# Mutational analysis of a minibinder against a DUF4440 domain-containing protein

The target is a DUF4440 domain-containing protein from Bacteroidota.

Target sequence: MRKIIWQLVLIATLTTGSISCLSAQENNLKDVESEIIEVSEKEINAFKNGDCETLDGFIDENATLYLNGRKAPNKNILIGFCNQIERPFEKPSFVGMEYLPISDSSAYVIRTMEFSKNEKVYKKEIVTKIWFKGSSGWKIVHLHSTITKL

Starting binder sequence: MEKKIIKKIFKPTFVLLVEELDRNNGNVPEENIEFMTNYYFEEFGDKYGLDDETADKAAKIFFKKFKKFIKKYKKKKKK

Modelled complex:
């Protein structure tokens, strides 16, 4: 779908003198998308590397967190898991990332991971994070993680 | 057979929760302990093939016992 949208935008810019307007709109969207990609990657790496203080800084104090249908009582659950989880993590056989800007100060990110044994997927994890940009930068205000075992 | 599997879940869960208490000088809300207990029993139960109902019952027993341990832990910290 995004490739189709880009093709349509390219065709429109070739046929009209509205190139500057479309380019400015695309740059604003790319600016927000570039920001969310950067903070998402820093947050994922903080968790991966056990930098739990940095991870904590990306999570809003009042963030809502759901893990397999259970609401965590507060963000310290995630920080606790960051300190407890055994590393290195199992390597996924597939990772898909969707970066979806909503506004100049909000976006959501969906990460899909598949884990395989003997060329068969046995586990899939989907994580949705909603990010808001406030005075202190981008923070996660909602996280929902679902693990499906096959 | 289930008793052996439950023992394999109790020890690592206990260690993880004590480490969490240590990192926070005992300042871990009871609701967080309960959530972590349930999470670990589900995770480790899946690893060892324990059904959800048995894991749930074992988690409740563990949590009740661990609350008694927290009282001893806090007395030790007052030294």
């Amino acid at each position: 779908m995004r490739k189709i949208i880009w093709q349509l935008v390219l065709i429109a810019t070739l046929t009209t003198g509205s190139i500057s307007c479309l380019s400015a709109q695309e740059n604003n969207l790319k600016d927000v998308e570039s920001e969310i990609i950067e903070v998402s990657e820093k947050e994922i790496n903080a968790f991966k590397n056990g930098d739990c203080e940095t991870l904590d800084g990306f999570i809003d104090e009042n963030a809502t967190l759901y893990l397999n249908g259970r609401k965590a009582p507060n963000k310290n659950i995630l920080i606790g898991f960051c300190n407890q989880i055994e590393r290195p993590f199992e390597k996924p056989s597939f990772v898909g990332m969707e970066y979806l800007p909503i506004s100049d100060s909000s976006a959501y990110v969906i990460r899909t991971m598949e884990f395989s044994k003997n060329e068969k997927v046995y586990k899939k994890e989907i994580v949705t994070k909603i990010w808001f940009k406030g005075s202190s930068g981008w923070k996660i205000v909602h996280l929902h993680s679902t693990i499906t075992k096959l | 057979m289930e008793k052996k599997i439950i023992k394999k879940i109790f020890k690592p869960t206990f260690v993880l929760l004590v480490e969490e208490l240590d990192r926070n000088n005992g300042n871990v809300p009871e609701e967080n302990i309960e959530f972590m207990t349930n999470y670990y029993f589900e995770e480790f139960g899946d690893k060892y093939g324990l059904d959800d109902e048995t894991a749930d019952k074992a988690a409740k027993i563990f949590f009740k016992k661990f609350k008694k341990f927290i009282k001893k832990y806090k007395k030790k910290k007052k030294k």

All structures and outcomes here are model predictions, and experiments might show otherwise.

## Round 1

The binder receives alanine in place of Asn32, tyrosine in place of Asp46 and tyrosine in place of Asp56. On the target, Asn32 hydrogen-bonds to Asn74 and contacts Ile77, Asp46 pairs with Lys149, and Asp56 grazes Arg70. The modelled interface deteriorates sharply. Ala32 keeps only Ile77, Tyr46 rests on target Tyr122 and Lys149, and Tyr56 has no steady partner. Losing both the hydrogen bond and the salt bridge is probably costly.

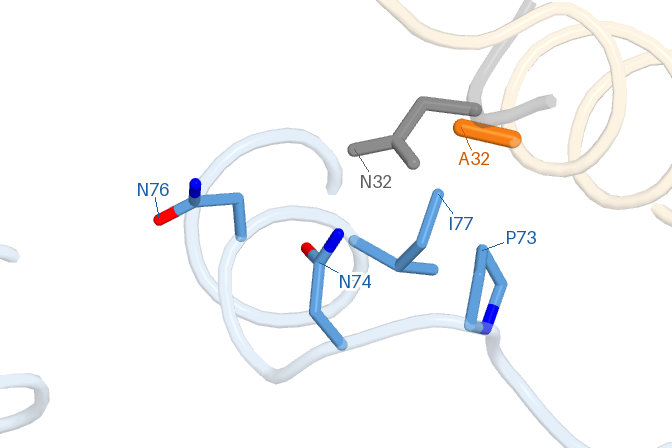
Alanine in place of Asn32 near target Asn74 and Ile77, with the old side chain gray, the new one orange and target residues blue. Dashes in these pictures mark polar contacts in a single prediction; a bond that most other predictions lack is treated as absent in the text.

## Round 2

The mutations are aspartate in place of Glu42, which pairs with target Arg70, and aspartate in place of Lys47 and arginine in place of Lys74, neither of which contacts the target steadily. This variant outperforms the start in silico and becomes the incumbent. Asp42 retains the salt bridge, Asp47 forms one with target Lys149, and binder Asn38 meets Arg70; Arg74 stays unengaged. Reversing the charge near Lys149 plausibly helps, though that change is not isolated.

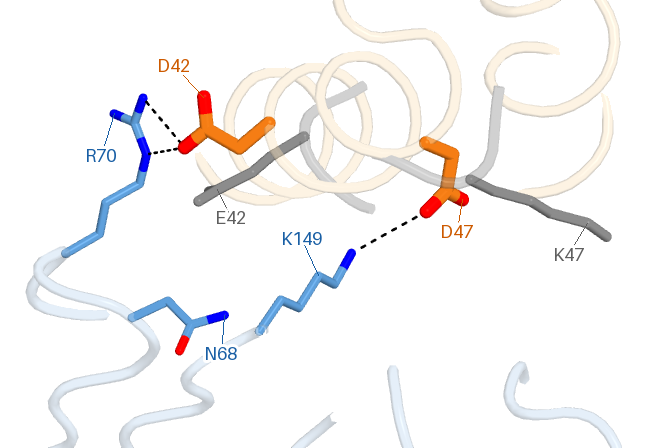
Aspartates in place of Glu42 and Lys47, with target Asn68, Arg70 and Lys149.

## Round 3

This variant has lysine in place of Leu16, leucine in place of Asn32 and glutamine in place of Phe35. Leu16 contacts target Gln84 and Asn32 bonds to target Asn74, while Phe35, on the binder's second helix, lies among target Leu67, the Arg70–Pro73 loop, Ile77 and Phe81. By the score, the variant is far inferior. No reliable pose emerges, perhaps because polar glutamine cannot fill the ring's largely nonpolar site.

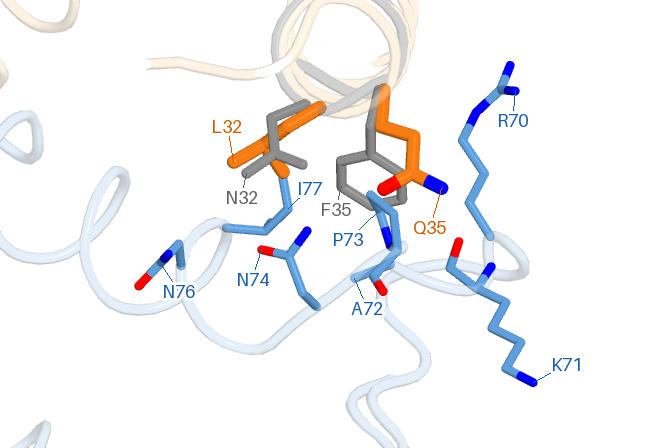
Glutamine in place of Phe35 and leucine in place of Asn32, laid onto the earlier pose beside target Arg70–Asn74 and Ile77.

## Round 4

Proline in place of Glu20 accompanies methionine in place of Phe35 and lysine in place of Tyr40. Glu20 and Tyr40 both hydrogen-bond to target Gln84, Tyr40 also touches target Phe81, and Phe35 occupies the site beside the loop. The variant underperforms badly in silico, with no trustworthy placement. Proline may distort the first helix, and removing both rings probably weakens packing.

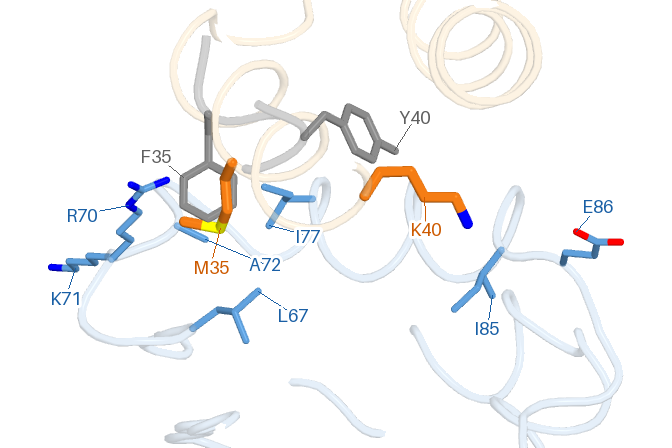
Methionine in place of Phe35 and lysine in place of Tyr40, with target Leu67, Arg70–Ala72, Ile77, Ile85 and Glu86.

## Round 5

The binder takes aspartate in place of Glu20, glutamine in place of Asn38 and threonine in place of Asp56. Glu20 bonds to target Gln84, Asn38 touches target Arg70, and Asp56 now forms a salt bridge with that arginine. The result is inferior by the score. Gln38 keeps its contact, but Asp20 and Thr56 only skim their partners, and binder Phe35 and Tyr40 leave target Phe81. Aspartate seems too short for the Gln84 bond, and threonine lacks the charge for Arg70.

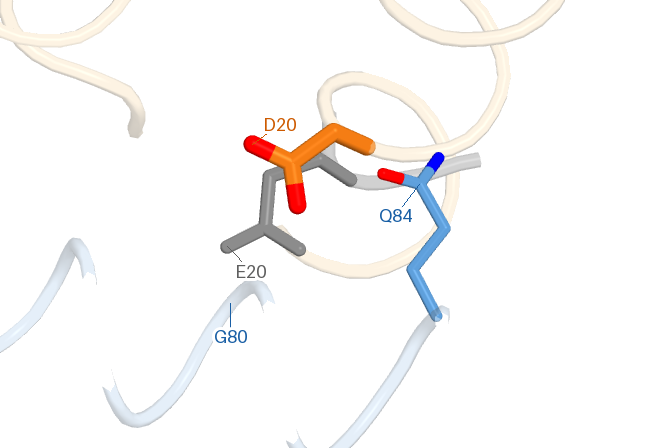
Aspartate in place of Glu20, with target Gly80 and Gln84.

## Round 6

Here the mutations are tryptophan in place of Arg23, aspartate in place of Asn38 and phenylalanine in place of Tyr40. The original residues contact target Asn83, Arg70, and Phe81 and Gln84, respectively. A large deterioration of the modelled interface follows. Trp23 still meets Asn83 and Asp38 gains a salt bridge to Arg70, but Phe40 cannot bond to Gln84, and binder Phe35 loses Phe81. The missing tyrosine hydroxyl may matter more than the added charge pair.

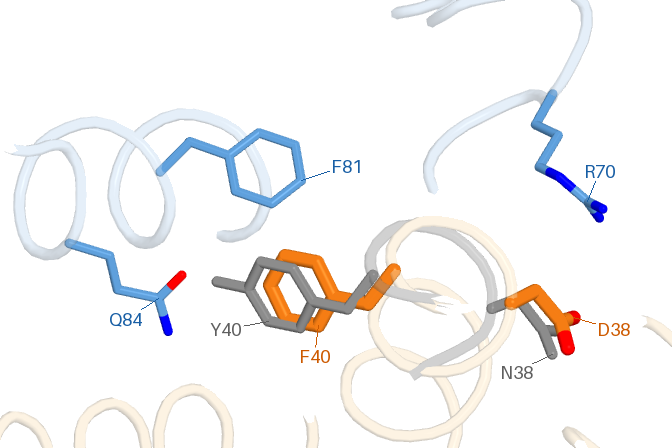
Phenylalanine in place of Tyr40 and aspartate in place of Asn38, with target Arg70, Phe81 and Gln84.

## Round 7

Serine in place of Glu20, glutamate in place of Asn32 and phenylalanine in place of Tyr40 alter the residues that hydrogen-bond to target Gln84 and Asn74. In silico, the variant underperforms by a wide margin. Its position on the target is uncertain, possibly because several polar anchors are disturbed together.

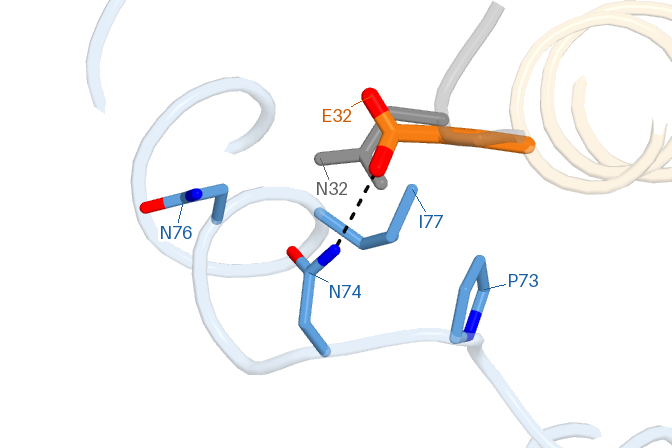
Glutamate in place of Asn32, with target Pro73, Asn74, Asn76 and Ile77.

## Round 8

The binder carries lysine in place of Arg23, which contacts target Asn83, and histidine in place of Glu31, which contacts target Pro73. The variant is markedly inferior by the score and has no dependable pose. These modest original contacts do not explain so large an effect.

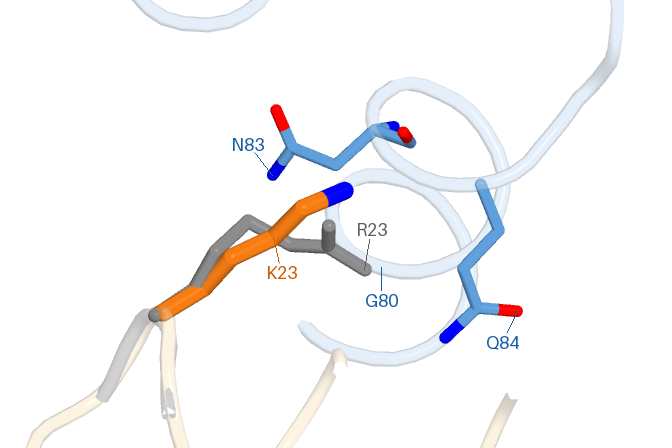
Lysine in place of Arg23, laid onto the earlier pose beside target Gly80, Asn83 and Gln84.

## Round 9

This round combines arginine in place of Tyr39, proline in place of Tyr40 and isoleucine in place of Asp42. Both tyrosines lie against target Phe81, and Asp42 pairs with target Arg70. The modelled interface deteriorates severely, leaving no credible pose. Lost aromatic packing, a lost charge pair and a proline within the main contact helix could each contribute.

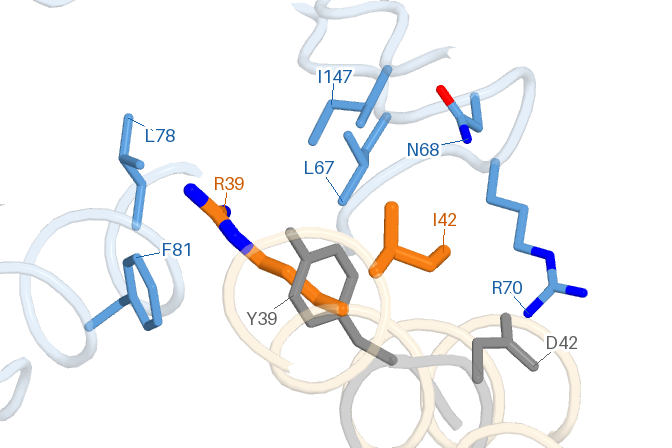
Arginine in place of Tyr39 and isoleucine in place of Asp42, with target Leu67, Arg70, Phe81 and Ile147.

## Round 10

The mutations are glutamine in place of Arg23, phenylalanine in place of Met36 and tyrosine in place of Glu43. On the target, Arg23 touches Asn83, Met36 touches Ile77 and Phe81, and Glu43 hydrogen-bonds to Asn68. The variant underperforms in silico. It docks differently: Gln23 bonds to target Asn76, Phe36 meets target Leu67, Arg70 and Ala72, and Tyr43 covers target Phe81, Ile85 and Ile147. The added rings may favor a competing, poorer arrangement.

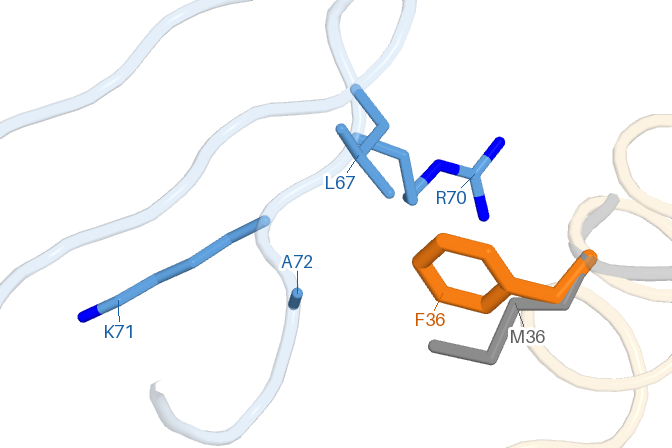
Phenylalanine in place of Met36 near target Leu67 and Arg70–Ala72, with the old binder laid onto the new pose.

## Round 11

Tyrosine in place of Phe35, which spans the target's Arg70–Pro73 loop, Leu67, Ile77 and Phe81, is paired with glutamine in place of Tyr39, another partner of Phe81. By the score, the outcome is greatly inferior. The pose shifts: Tyr35 bonds to the loop backbone but loses the other residues, and Gln39 moves to Leu67 and Ile77. Binder Glu20 also releases target Gln84. The new polar contacts apparently fail to replace nonpolar packing on Phe81.

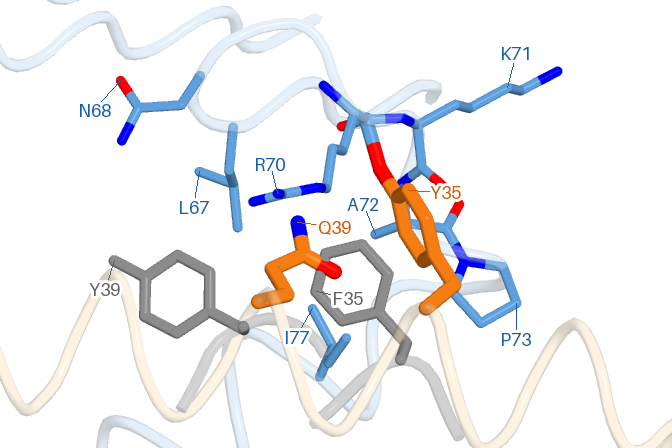
Tyrosine in place of Phe35 and glutamine in place of Tyr39, with target Leu67, Arg70–Pro73 and Ile77.

## Round 12

The binder receives phenylalanine in place of Met36, which touches target Ile77 and Phe81, and glutamine in place of Asp46, which now only brushes target Lys149. The modelled interface improves, making this the incumbent. Phe36 covers target Ile77, Gly80, Phe81 and Gln84, binder Tyr40 gains packing against Gln84, and Gln46 remains marginal. A flat ring probably suits the helix surface left open by glycine, although round 10 shows that its effect depends on the accompanying mutations.

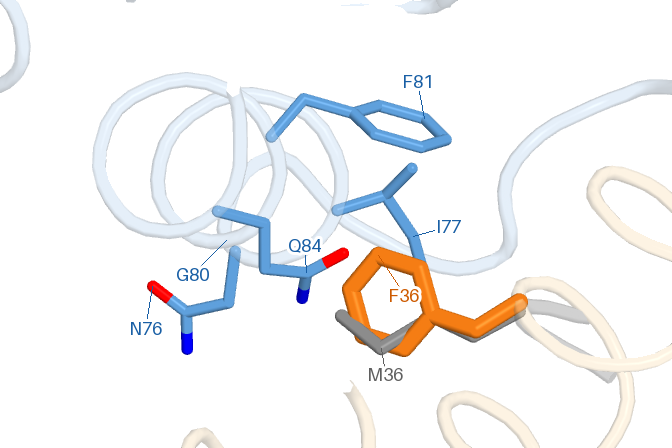
Phenylalanine in place of Met36, with target Ile77, Gly80, Phe81 and Gln84.

## Round 13

This variant has leucine in place of Arg23, glutamine in place of Phe35 and leucine in place of Phe36. Arg23 contacts target Asn83, while the two rings cover the target's loop and adjoining helix. It underperforms heavily in silico. In a different pose, Leu23 grazes target Asn76, Gln35 has no stable partner, and Leu36 meets target Pro73 and Ile77. The rings likely help hold the binder in register.

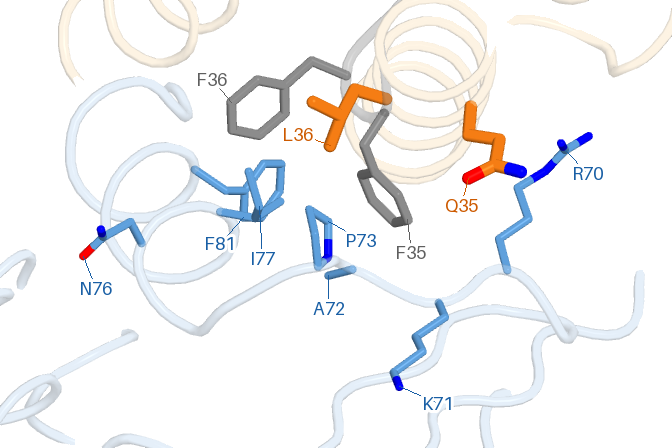
Glutamine in place of Phe35 and leucine in place of Phe36, with target Arg70–Pro73, Ile77 and Phe81.

## Round 14

Alanine in place of Glu20, glutamate in place of Phe36 and phenylalanine in place of Asp42 change the partners of target Gln84, the Ile77–Gln84 helix and Arg70, respectively. The modelled interface deteriorates substantially. Ala20 touches Gln84 without bonding, and Phe42 barely reaches target Asn68. Glu36 bonds to Gln84 and keeps Phe81 but loses Ile77 and Gly80. A charge on this nonpolar patch and the lost Arg70 salt bridge probably both hurt.

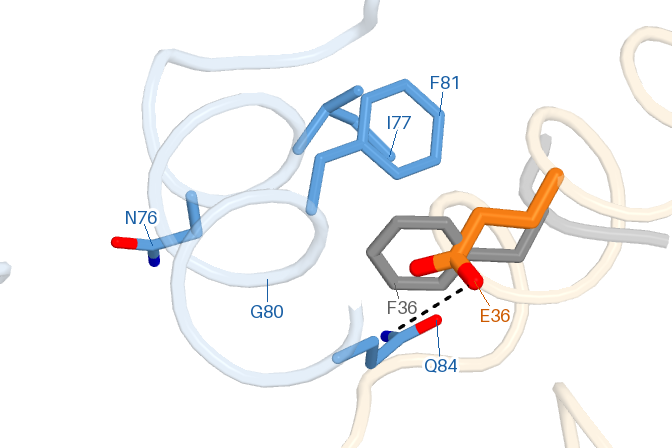
Glutamate in place of Phe36, with target Ile77, Gly80, Phe81 and Gln84.

## Round 15

The mutations are valine in place of Leu16, proline in place of Arg23 and tryptophan in place of Tyr40. Leu16 skims target Gln84, Arg23 contacts target Asn83, and Tyr40 engages target Phe81 and Gln84. The variant proves far inferior by the score and cannot be placed with confidence. Proline may disrupt the first helix, while tryptophan is bulkier than tyrosine and lacks its hydroxyl.

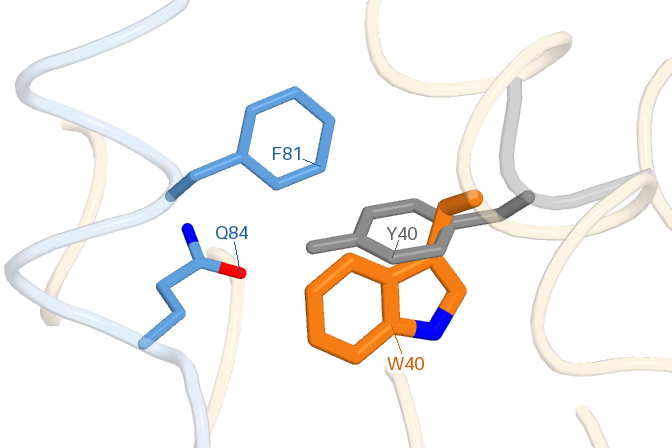
Tryptophan in place of Tyr40, with target Phe81 and Gln84.

## Round 16

The binder takes lysine in place of Pro12, glycine in place of Glu19 and aspartate in place of Glu43. The first two lack steady target contacts, and Glu43 now only grazes target Lys149. The variant is superior by the score and becomes the incumbent. Asp43 forms a salt bridge and a backbone hydrogen bond with Lys149, and binder Tyr39 gains target Leu67. The shorter acid may fit better, but Lys12 and Gly19, though still unengaged, could contribute through the helix itself.

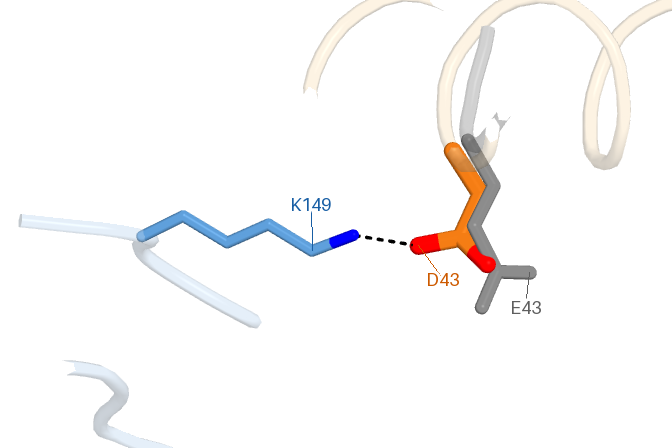
Aspartate in place of Glu43, with target Lys149.

## Round 17

This round tests valine in place of Glu20, which hydrogen-bonds to target Gln84, and asparagine in place of Asp47, which pairs with target Lys149. In silico, the variant falls far below the incumbent. Val20 merely touches Gln84, binder Phe36 and Tyr40 lose their packing against it, and Asn47 keeps only a hydrogen bond to Lys149. Removing the two carboxylates likely loosens both ends of the interface.

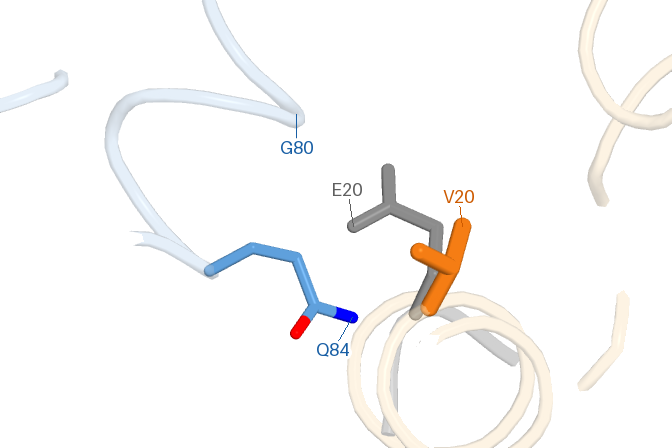
Valine in place of Glu20, with target Gly80 and Gln84.

## What the predictions favor

The best design is that of round 16, which also carries the mutations of rounds 2 and 12. It far outperforms the start in silico, and its interface is predicted with confidence.

Final binder sequence: MEKKIIKKIFKKTFVLLVGELDRNNGNVPEENIEFFTNYYFDDFGQDYGLDDETADKAAKIFFKKFKKFIKKYRKKKKK

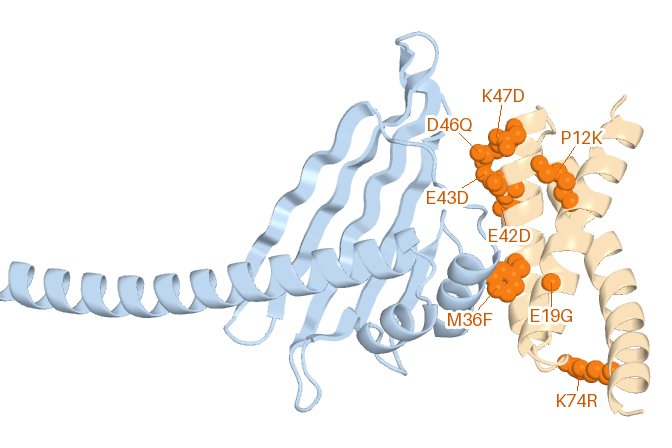
The final complex, with the target pale blue, the binder pale orange and side chains that differ from the start as orange spheres.

Because mutations always come in groups, preferences at single positions are inferences. The predictions favor an aromatic core on the binder's second helix: Phe35 between the target's Arg70–Pro73 loop and Ile77, Phe36 over target Gly80, and Tyr39 and Tyr40 against target Phe81. Around it, they favor hydrogen bonds from binder Glu20 and Tyr40 to target Gln84, and from binder Asn32 to target Asn74. The target's basic residues are best met by acids, with binder Asp42 and Asp56 at Arg70, and Asp43 and Asp47 at Lys149. Binder Arg23 is also worth keeping, since every variant replacing it fares worse.

The changes to avoid are smaller or more polar side chains in the aromatic core, loss of the Tyr40 hydroxyl, a shorter or nonpolar residue at position 20, neutralization of the salt-bridging acids, and proline at helical contact positions.